The acyl carrier protein of Bacillota presents a mixed chemical surface. At the site considered here, acidic side chains lie among aliphatic ones on helices, beside loops with exposed backbone. A binder must cover this surface while compensating the polar groups for the water they lose.

Target sequence: MFEKVCNMLGEQLGIPADSIRAEQEVVKDLGADSLDVVELMMALEDEYGITLPETDVENIKTVQDIVDMMNKLQK

Starting antibody Fv: VH: EVQLVESGGGLVQPGGSLRLSCAASGFSISGYRMHWVRQAPGKGLEWVASINTLDGSTYYADSVKGRFTISADTSKNTAYLQMNSLRAEDTAVYYCARFISPLRSNGSYWGQGTLVTVSS VL: DIQMTQSPSSLSASVGDRVTITCRASQSINSPVAWYQQKPGKAPKLLIYSDTTLQSGVPSRFSGSRSGTDFTLTISSLQPEDFATYYCQQRYKNLYTFGQGTKVEIK

Co-folded model of the target and the binder:
């Protein structure tokens, strides 16, 4: 999951996926804006056939937060 | 049919100002990133600015930072480029565009361009 | 800022030739590349995005690839309608950069 999220973030933001660390904040550290986050979430919903709860999406700050949310919902 | 139509180009003296408009039809600009790209006569493409219409965030190329302001009015489905302190090197065809978002696979759309000529 | 350097800056080729255009970013980043075609007096048209993905409606003779920091657009069999200028493009965070362009002329 972590590698998948890093690859998607790297593609969207134009940064090296292998430079992304779990503790980095998607907006503050990686330079995403609100639209980047929305597009990433839509792509994850489509790929894994899930619906992400609004409250879980609102609480996302770090790359690890995205991974934790996806692991929780994927079972 | 998605269309982008630029307007507001023309002849202006150095130091002058001009406002470009990009009217969108066939989609709502709300929730997209809108871009301005320019092309000087006989030259290549240069990205100028973008706006995230979801939260209003704006981004600029260094060559225009502090002089140009991108904005959007979602109620009019229109993006704008306010160009101040114009210089001869700003002479170009200005395109409005919606770039593809790789994660959405949502296509790429460009207007026909509007010519801005900065000359005394 | 990231600079994109294209080579060659121009070329002439015959119909049916295989044409290769290369783009190199000034920094070693994993950013995907998009390729555009522009004909005189027209807006650019997207051909390839995410290095290798063909945009809908684009002929299959167009393809993209990456090798390290070099990005390549290939036209497998050049057609008369392929006379145009080609641009690579990258995004880095929230900034965008185009290559300087490669003009393709048909002999």
């Amino acid at each position: 999951m972590f590698e998948k999220v890093c690859n998607m973030l790297g593609e969207q933001l134009g940064i090296p996926a292998d430079s992304i660390r779990a503790e980095q904040e998607v907006v503050k550290d990686l330079g995403a804006d609100s639209l980047d986050v929305v597009e990433l979430m839509m792509a994850l919903e489509d790929e894994y056939g899930i619906t992400l709860p609004e409250t879980d999406v609102e609480n996302i700050k770090t790359v690890q937060d995205i991974v934790d949310m996806m692991n929780k919902l994927q079972k | 049919e998605v269309q982008l139509v630029e307007s507001g180009g023309g002849l202006v003296q150095p130091g002058g100002s001009l406002r470009l408009s990009c009217a969108a039809s066939g989609f709502s600009i709300s929730g997209y990133r809108m871009h301005w790209v320019r092309q000087a006569p006989g030259k290549g493409l240069e990205w100028v600015a973008s706006i995230n219409t979801l939260d209003g965030s704006t981004y600029y190329a260094d060559s225009v930072k502090g002089r140009f302001t991108i904005s959007a009015d979602t109620s009019k489905n229109t993006a704008y480029l306010q160009m101040n302190s114009l210089r001869a090197e700003d002479t170009a065809v200005y395109y409005c565009a919606r770039f593809i978002s790789p994660l959405r696979s949502n296509g790429s759309y460009w207007g026909q361009g509007t010519l801005v000529t900065v000359s005394s | 800022d990231i600079q994109m350097t294209q080579s060659p800056s121009s070329l002439s080729a015959s119909v049916g030739d295989r044409v290769t255009i290369t783009c190199r970013a000034s920094q070693s980043i994993n950013s995907p590349v998009a390729w555009y075609q522009q004909k005189p007096g027209k807006a650019p048209k997207l051909l390839i995005y995410s290095d290798t993905t063909l945009q809908s409606g684009v002929p299959s003779r167009f393809s993209g690839s990456r090798s390290g920091t070099d990005f390549t657009l290939t036209i497998s069999s050049l057609q008369p309608e392929d006379f145009a200028t080609y641009y690579c493009q990258q995004r880095y965070k929230n900034l965008y950069t185009f290559g300087q362009g490669t003009k393709v002329e048909i002999k």

Binder residues are marked HC (heavy chain) or LC (light chain) and numbered sequentially along each chain. All structures and binding outcomes are computed from modeled complexes, and none is measured. Each trial mutates the working design, the best so far, and is compared with it.

In the starting model, CDR-H1 and CDR-H2 meet target D33 to D36, while CDR-H3 lies across the helices bearing target Q12 and E39. The LC loops follow target E11 to P16 and also reach target G31 and D36.

## Trial 1: LC K93I

With LC K93I, predicted binding improves. This CDR-L3 position forms a backbone-to-backbone hydrogen bond with target L13 before and after the mutation. Isoleucine also packs against target G31, and elsewhere HC R104 gains contact with target M42. The added packing of a branched side chain against glycine, which leaves its backbone accessible, plausibly explains the gain. The mutation is carried forward.

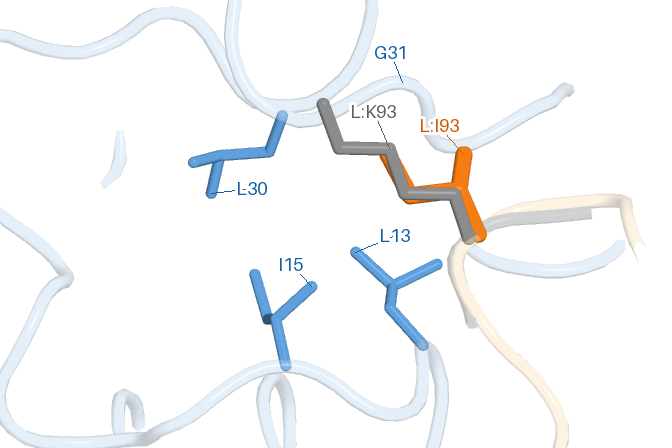
LC K93I beside target L13 and G31, with the old side chain in gray, the new one in orange and target residues in blue. Here and below, any dashes link polar atoms that lie close in one sampled model; the discussion ignores those that don't recur across predictions.

## Trial 2: HC Y32L

Next to the working design, the HC Y32L variant is predicted to bind far worse. The CDR-H1 tyrosine only grazes target L35, yet the variant cannot be placed reliably on the target. Direct contacts do not explain this; the ring may instead support the loop that presents HC R33. Tyrosine stays.

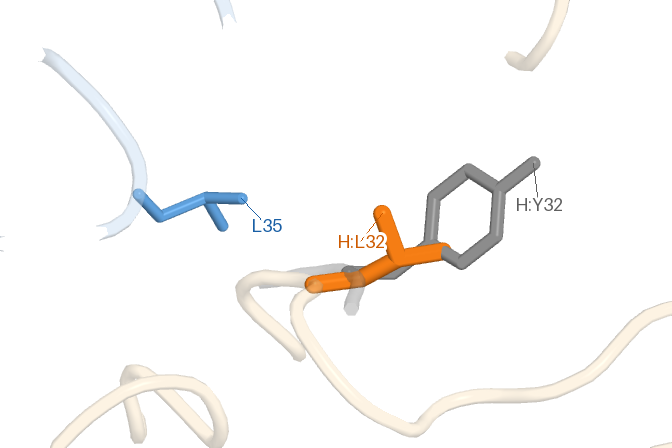
HC Y32L near target L35, with the variant overlaid on the earlier design's pose.

## Trial 3: HC R104V + LC I29N

The HC R104V + LC I29N variant is expected to bind about as tightly as the working design. In CDR-H3, valine lies against target E39 and preserves arginine's contact with target M42. In CDR-L1, asparagine rests on target P16, which isoleucine only brushes, while HC L103 loses target A43. These small shifts may offset one another, and neither mutation is kept.

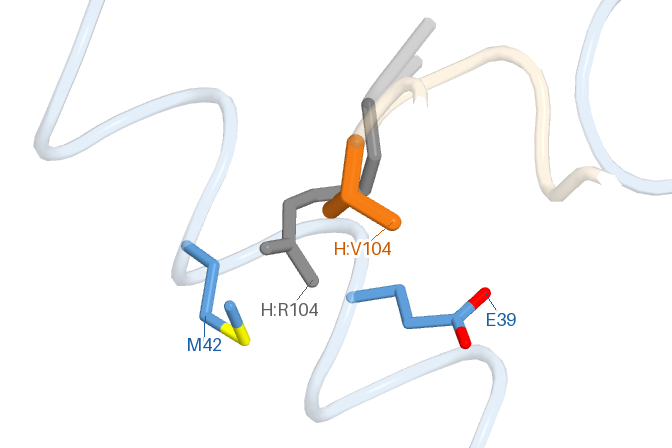
HC R104V beside target E39 and M42.

## Trial 4: HC R33Y + LC P32E

HC R33Y + LC P32E greatly weakens predicted affinity. In the working design, HC R33 of CDR-H1 forms salt bridges with target D33 and D36 and touches target L35, while LC P32 of CDR-L1 contacts target E11. The variant yields no dependable complex. Removing a cation from the aspartates and placing an acid near a glutamate could each be costly, but their effects are not separated. Both are discarded.

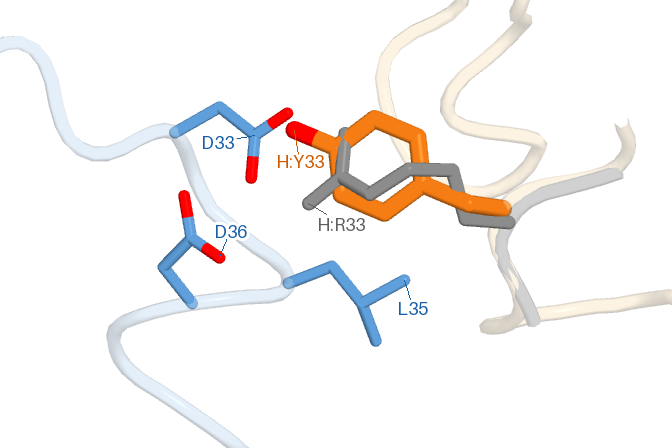
HC R33Y near target D33, L35 and D36, superimposed on the earlier design's pose.

## Trial 5: HC L54W + HC R104L

Here HC L54W + HC R104L is examined, and modeled binding is sharply diminished. Beforehand, HC L54 of CDR-H2 lies against target L35 and V38, and HC R104 against target M42; afterward, the binding geometry is uncertain. Since valine at HC 104 appears tolerated in trial 3, crowding by tryptophan is a reasonable but unproven explanation. The working design is unchanged.

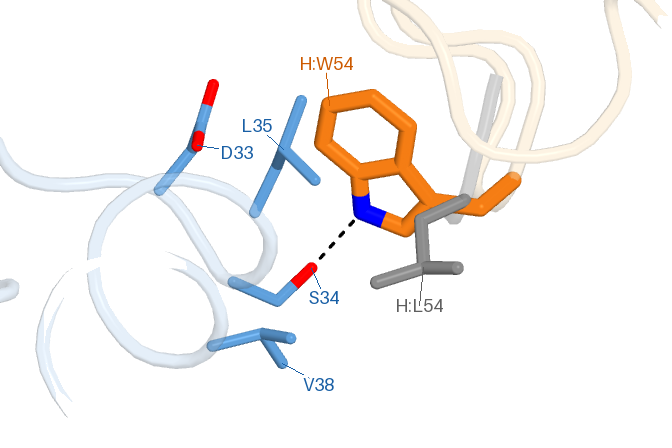
HC L54W near target S34, L35 and V38.

## Trial 6: HC G31N + LC N94Q

For HC G31N + LC N94Q, the computed verdict is a gain. In CDR-L3, glutamine retains asparagine's hydrogen bond to the backbone of target G31 and, being a methylene longer, also bonds to target D36. HC 31 in CDR-H1 remains at the fringe of target L35, while HC L54 loses target L35 and HC L103 loses target A43. The new hydrogen bond is a plausible source of the gain, although neither mutation is tested alone. Both enter the working design.

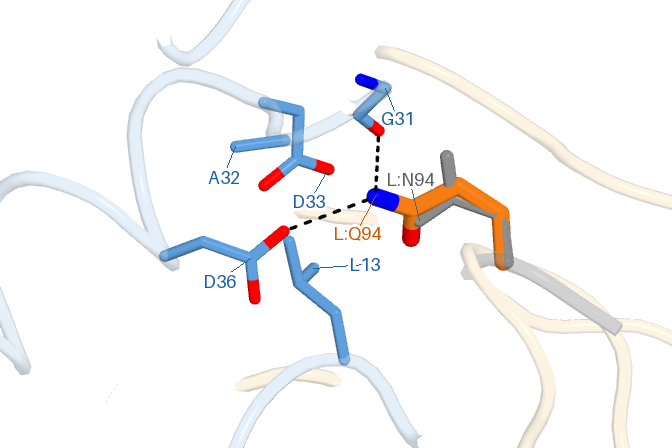
LC N94Q beside target G31, D33 and D36.

## Trial 7: HC S101Y + LC N30F

With HC S101Y + LC N30F, predicted binding weakens. The CDR-H3 serine hydrogen-bonds to target E39, whereas tyrosine merely packs there. In CDR-L1, asparagine rests on target P16, but phenylalanine finds no stable partner. HC R104 also shifts from target E39 to A43. The rings apparently fail to repay the interactions they displace, and the pair is dropped.

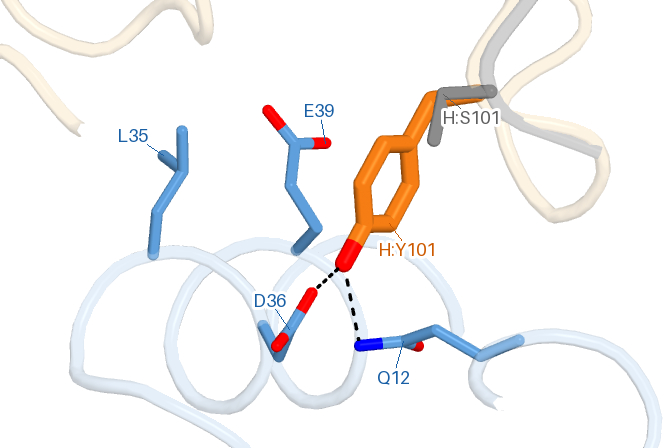
HC S101Y near target Q12, D36 and E39.

## Trial 8: HC L103Y + LC P32S

Compared with the working design, HC L103Y + LC P32S is predicted to bind about equally well. The CDR-H3 leucine sits among target M8, Q12 and L40. Tyrosine exchanges target L40 for A43 and hydrogen-bonds to target E11 and the backbone of M8. Serine keeps proline's contact with target E11. Elsewhere, LC R91 gains packing with target Q12, while HC P102 loses target E11 and LC S31 loses target G14. The new bonds may only balance lost packing and the cost of desolvation. Neither mutation is adopted.

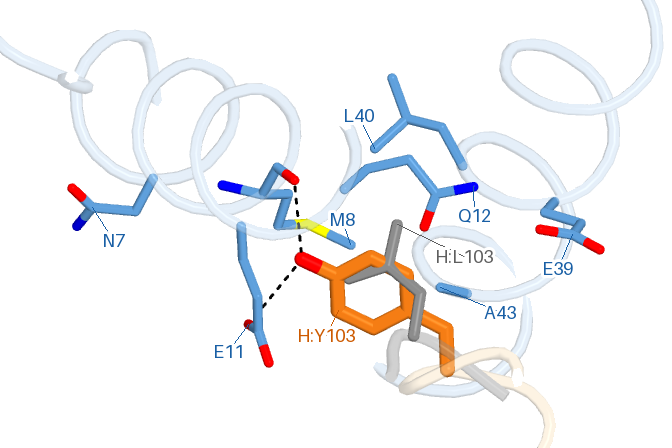
HC L103Y among target M8, E11, Q12, L40 and A43.

## Trial 9: LC R91L

Taken alone, LC R91L is expected to bind less tightly than the working design. This CDR-L3 arginine forms a salt bridge with target D36 and a hydrogen bond to the backbone of target Q12. Leucine can make neither and settles against target L13, while HC L103 gains target E11 and A43. Extra packing seems a poor substitute for charge pairing here, so arginine stays.

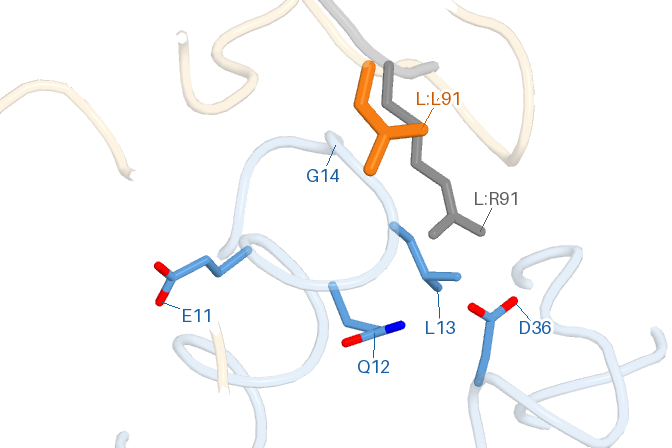
LC R91L near target Q12, L13 and D36.

## Trial 10: LC I93R + LC Q94N

LC I93R + LC Q94N strongly reduces computed affinity. Arginine keeps the main-chain bond to target L13 but trades packing at target G31 for a hydrogen bond to the backbone of target L30. The shorter asparagine still bonds to target G31 but no longer to D36. Target D33 also loses its contact with HC N52 and its hydrogen bond with HC Y59, although packing at target L35 and A43 is regained. Poorer engagement of the aspartates may underlie the loss, and the pair is rejected.

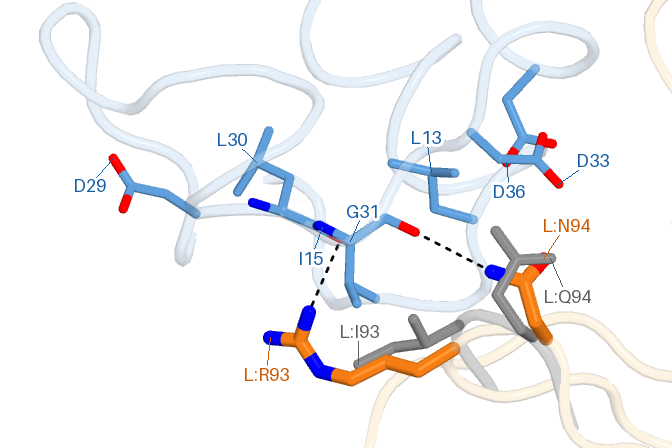
LC I93R + LC Q94N beside target L13, L30, G31 and D36.

## Trial 11: HC L103I + LC R91Q

This trial examines HC L103I + LC R91Q, and predicted binding is greatly diminished. Isoleucine keeps leucine's partners and adds target E11 and A43. Glutamine, however, gives up arginine's bonds to target Q12 and D36 and makes no persistent contact. CDR-H2 also loses contacts with target D33 and S34, despite added packing elsewhere. The result agrees with trial 9 on the value of LC R91, though HC L103I may contribute. Neither is retained.

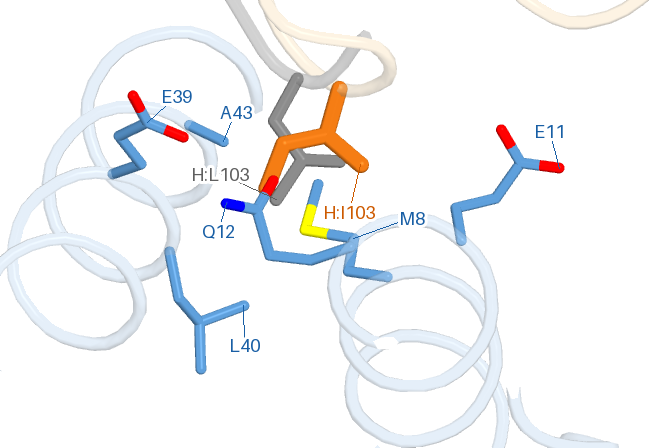
HC L103I among target M8, E11, Q12, L40 and A43.

## Trial 12: HC R33I + LC P32L

For HC R33I + LC P32L, the prediction is a large loss. No reliable bound arrangement emerges. Isoleucine cannot reproduce arginine's salt bridges to target D33 and D36, and leucine adds bulk where proline meets target E11. As in trial 4, loss of the cation is a likely cause, but both trials also alter LC P32. The working design stands.

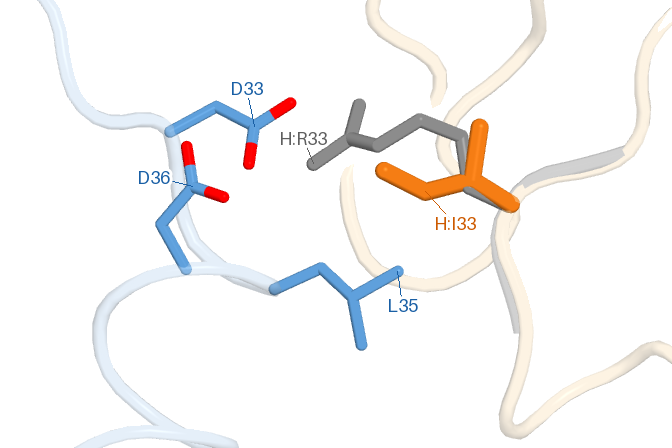
HC R33I near target D33, L35 and D36, overlaid on the earlier design's pose.

## Trial 13: LC I29F

With LC I29F, predicted binding holds roughly steady. Isoleucine skims target G14, whereas phenylalanine lies against target P16. Aromatic rings often pair well with proline, but here, as with asparagine in trial 3, this peripheral contact seems to add little. The mutation is not kept.

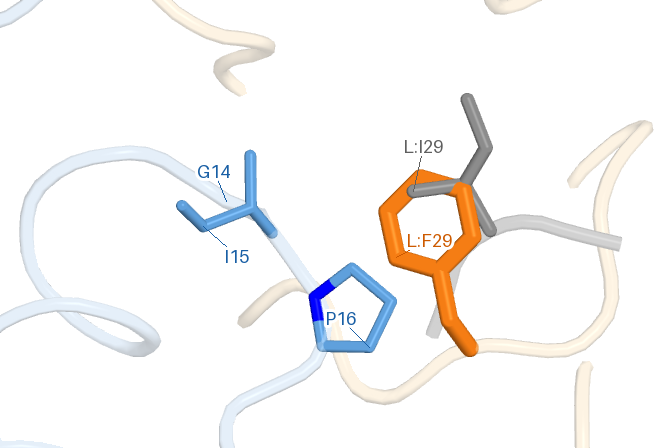
LC I29F beside target G14, I15 and P16.

## Trial 14: LC P32H + LC S50Y

Next to the working design, LC P32H + LC S50Y is modeled as binding far worse. Histidine touches target E11 as proline does, but tyrosine in CDR-L2 forfeits serine's hydrogen bond to that glutamate and finds no lasting contact. HC P102 also loses target E11, while HC L103 gains target A43. The larger side chains may disturb the fit around the glutamate, and both are discarded.

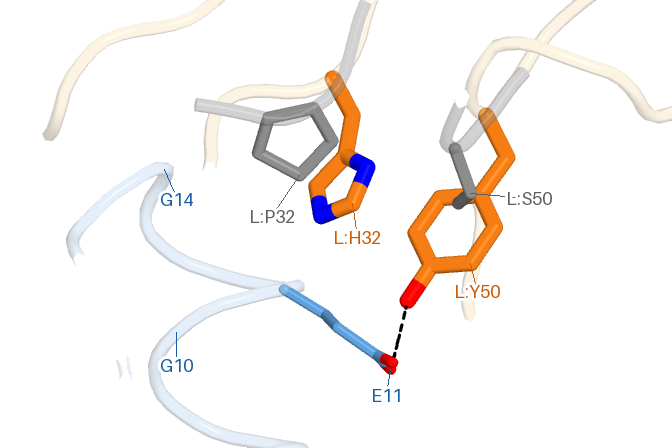
LC P32H + LC S50Y near target G10, E11 and G14.

## Trial 15: LC P32A + LC I93R

The LC P32A + LC I93R variant is expected to bind more tightly than the working design. Where proline packs against target E11, alanine only brushes target E11 and G14, and LC S31 loses target G14. Arginine preserves the main-chain bond to target L13 and replaces packing at target G31 with a hydrogen bond to the backbone of target D29. Its charge may also suit the acidic surroundings.

The same arginine accompanies a large loss in trial 10, so context matters. Here LC Q94 retains its bond to target D36, and alanine may relax CDR-L1. The contributions are not isolated, and both mutations are carried forward.

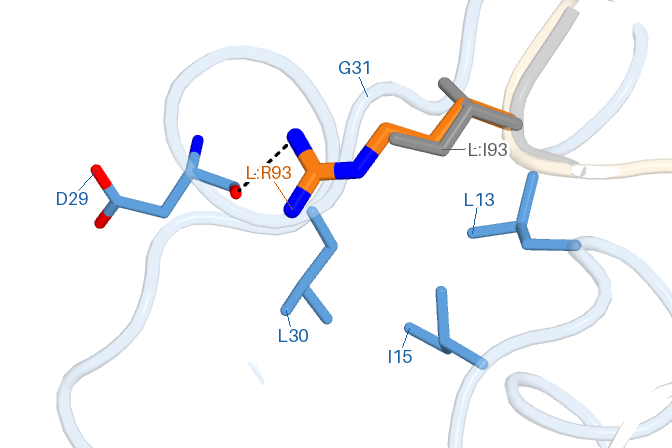
LC I93R beside target L13, D29, L30 and G31.

## Trial 16: HC S101D

HC S101D severely weakens predicted affinity. Serine hydrogen-bonds to target E39, whereas the aspartate variant has no well-defined position on the target. Replacing a hydroxyl donor with a carboxylate probably both removes the bond and repels the glutamate. Serine is retained.

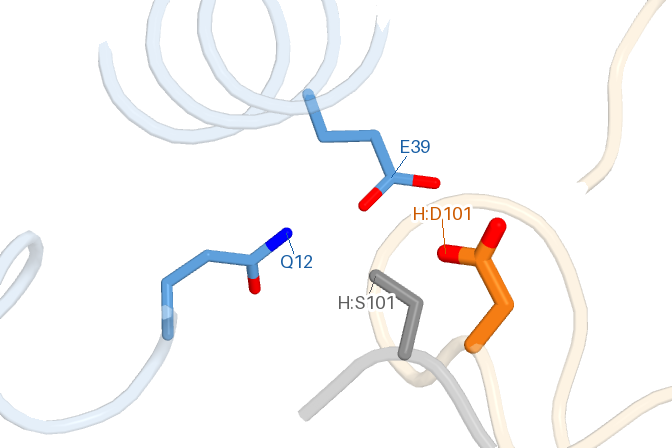
HC S101D near target Q12 and E39, superimposed on the earlier design's pose.

## Final design and preferences of the site

The best design overall comes from trial 15 and carries HC G31N + LC P32A + LC K93R + LC N94Q relative to the start. It is predicted to bind far better than the starting Fv, and its interface is modeled with confidence.

Final sequence: VH: EVQLVESGGGLVQPGGSLRLSCAASGFSISNYRMHWVRQAPGKGLEWVASINTLDGSTYYADSVKGRFTISADTSKNTAYLQMNSLRAEDTAVYYCARFISPLRSNGSYWGQGTLVTVSS VL: DIQMTQSPSSLSASVGDRVTITCRASQSINSAVAWYQQKPGKAPKLLIYSDTTLQSGVPSRFSGSRSGTDFTLTISSLQPEDFATYYCQQRYRQLYTFGQGTKVEIK

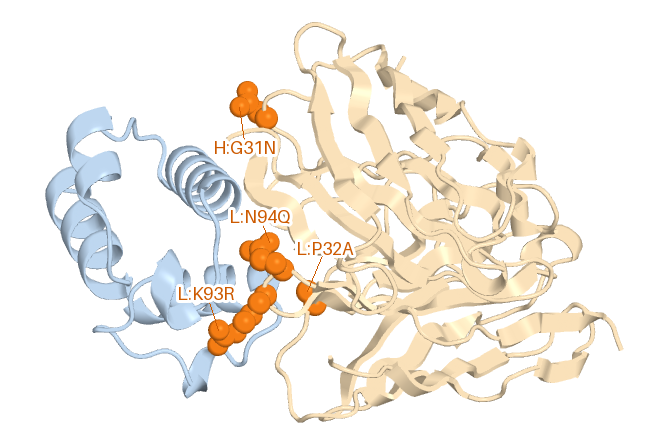
The final complex, with the target in pale blue, the binder in pale orange and side chains that differ from the start as orange spheres.

The predictions favor cations and hydrogen-bond donors directed at the target's carboxylates. Single mutations support arginine at LC 91 for target D36 and serine at HC 101 for target E39. Paired mutations suggest arginine at HC 33 for target D33 and D36, glutamine at LC 94 for its reach to target D36, and a small hydroxyl at LC 50 for target E11. LC 93 bonds through its backbone and is best as arginine alongside LC A32 and LC Q94. HC 103 suits a sizable side chain packed against target M8 and Q12, and LC 32 a compact one, while LC 29 is permissive.

The predictions disfavor acids beside target glutamates, exchanging salt bridges or hydrogen bonds to carboxylates for packing alone, and replacing HC Y32 with leucine despite its slight contact. Large rings at HC 54, HC 101, LC 30 and LC 50 also warrant caution, although each is tested only as part of a pair.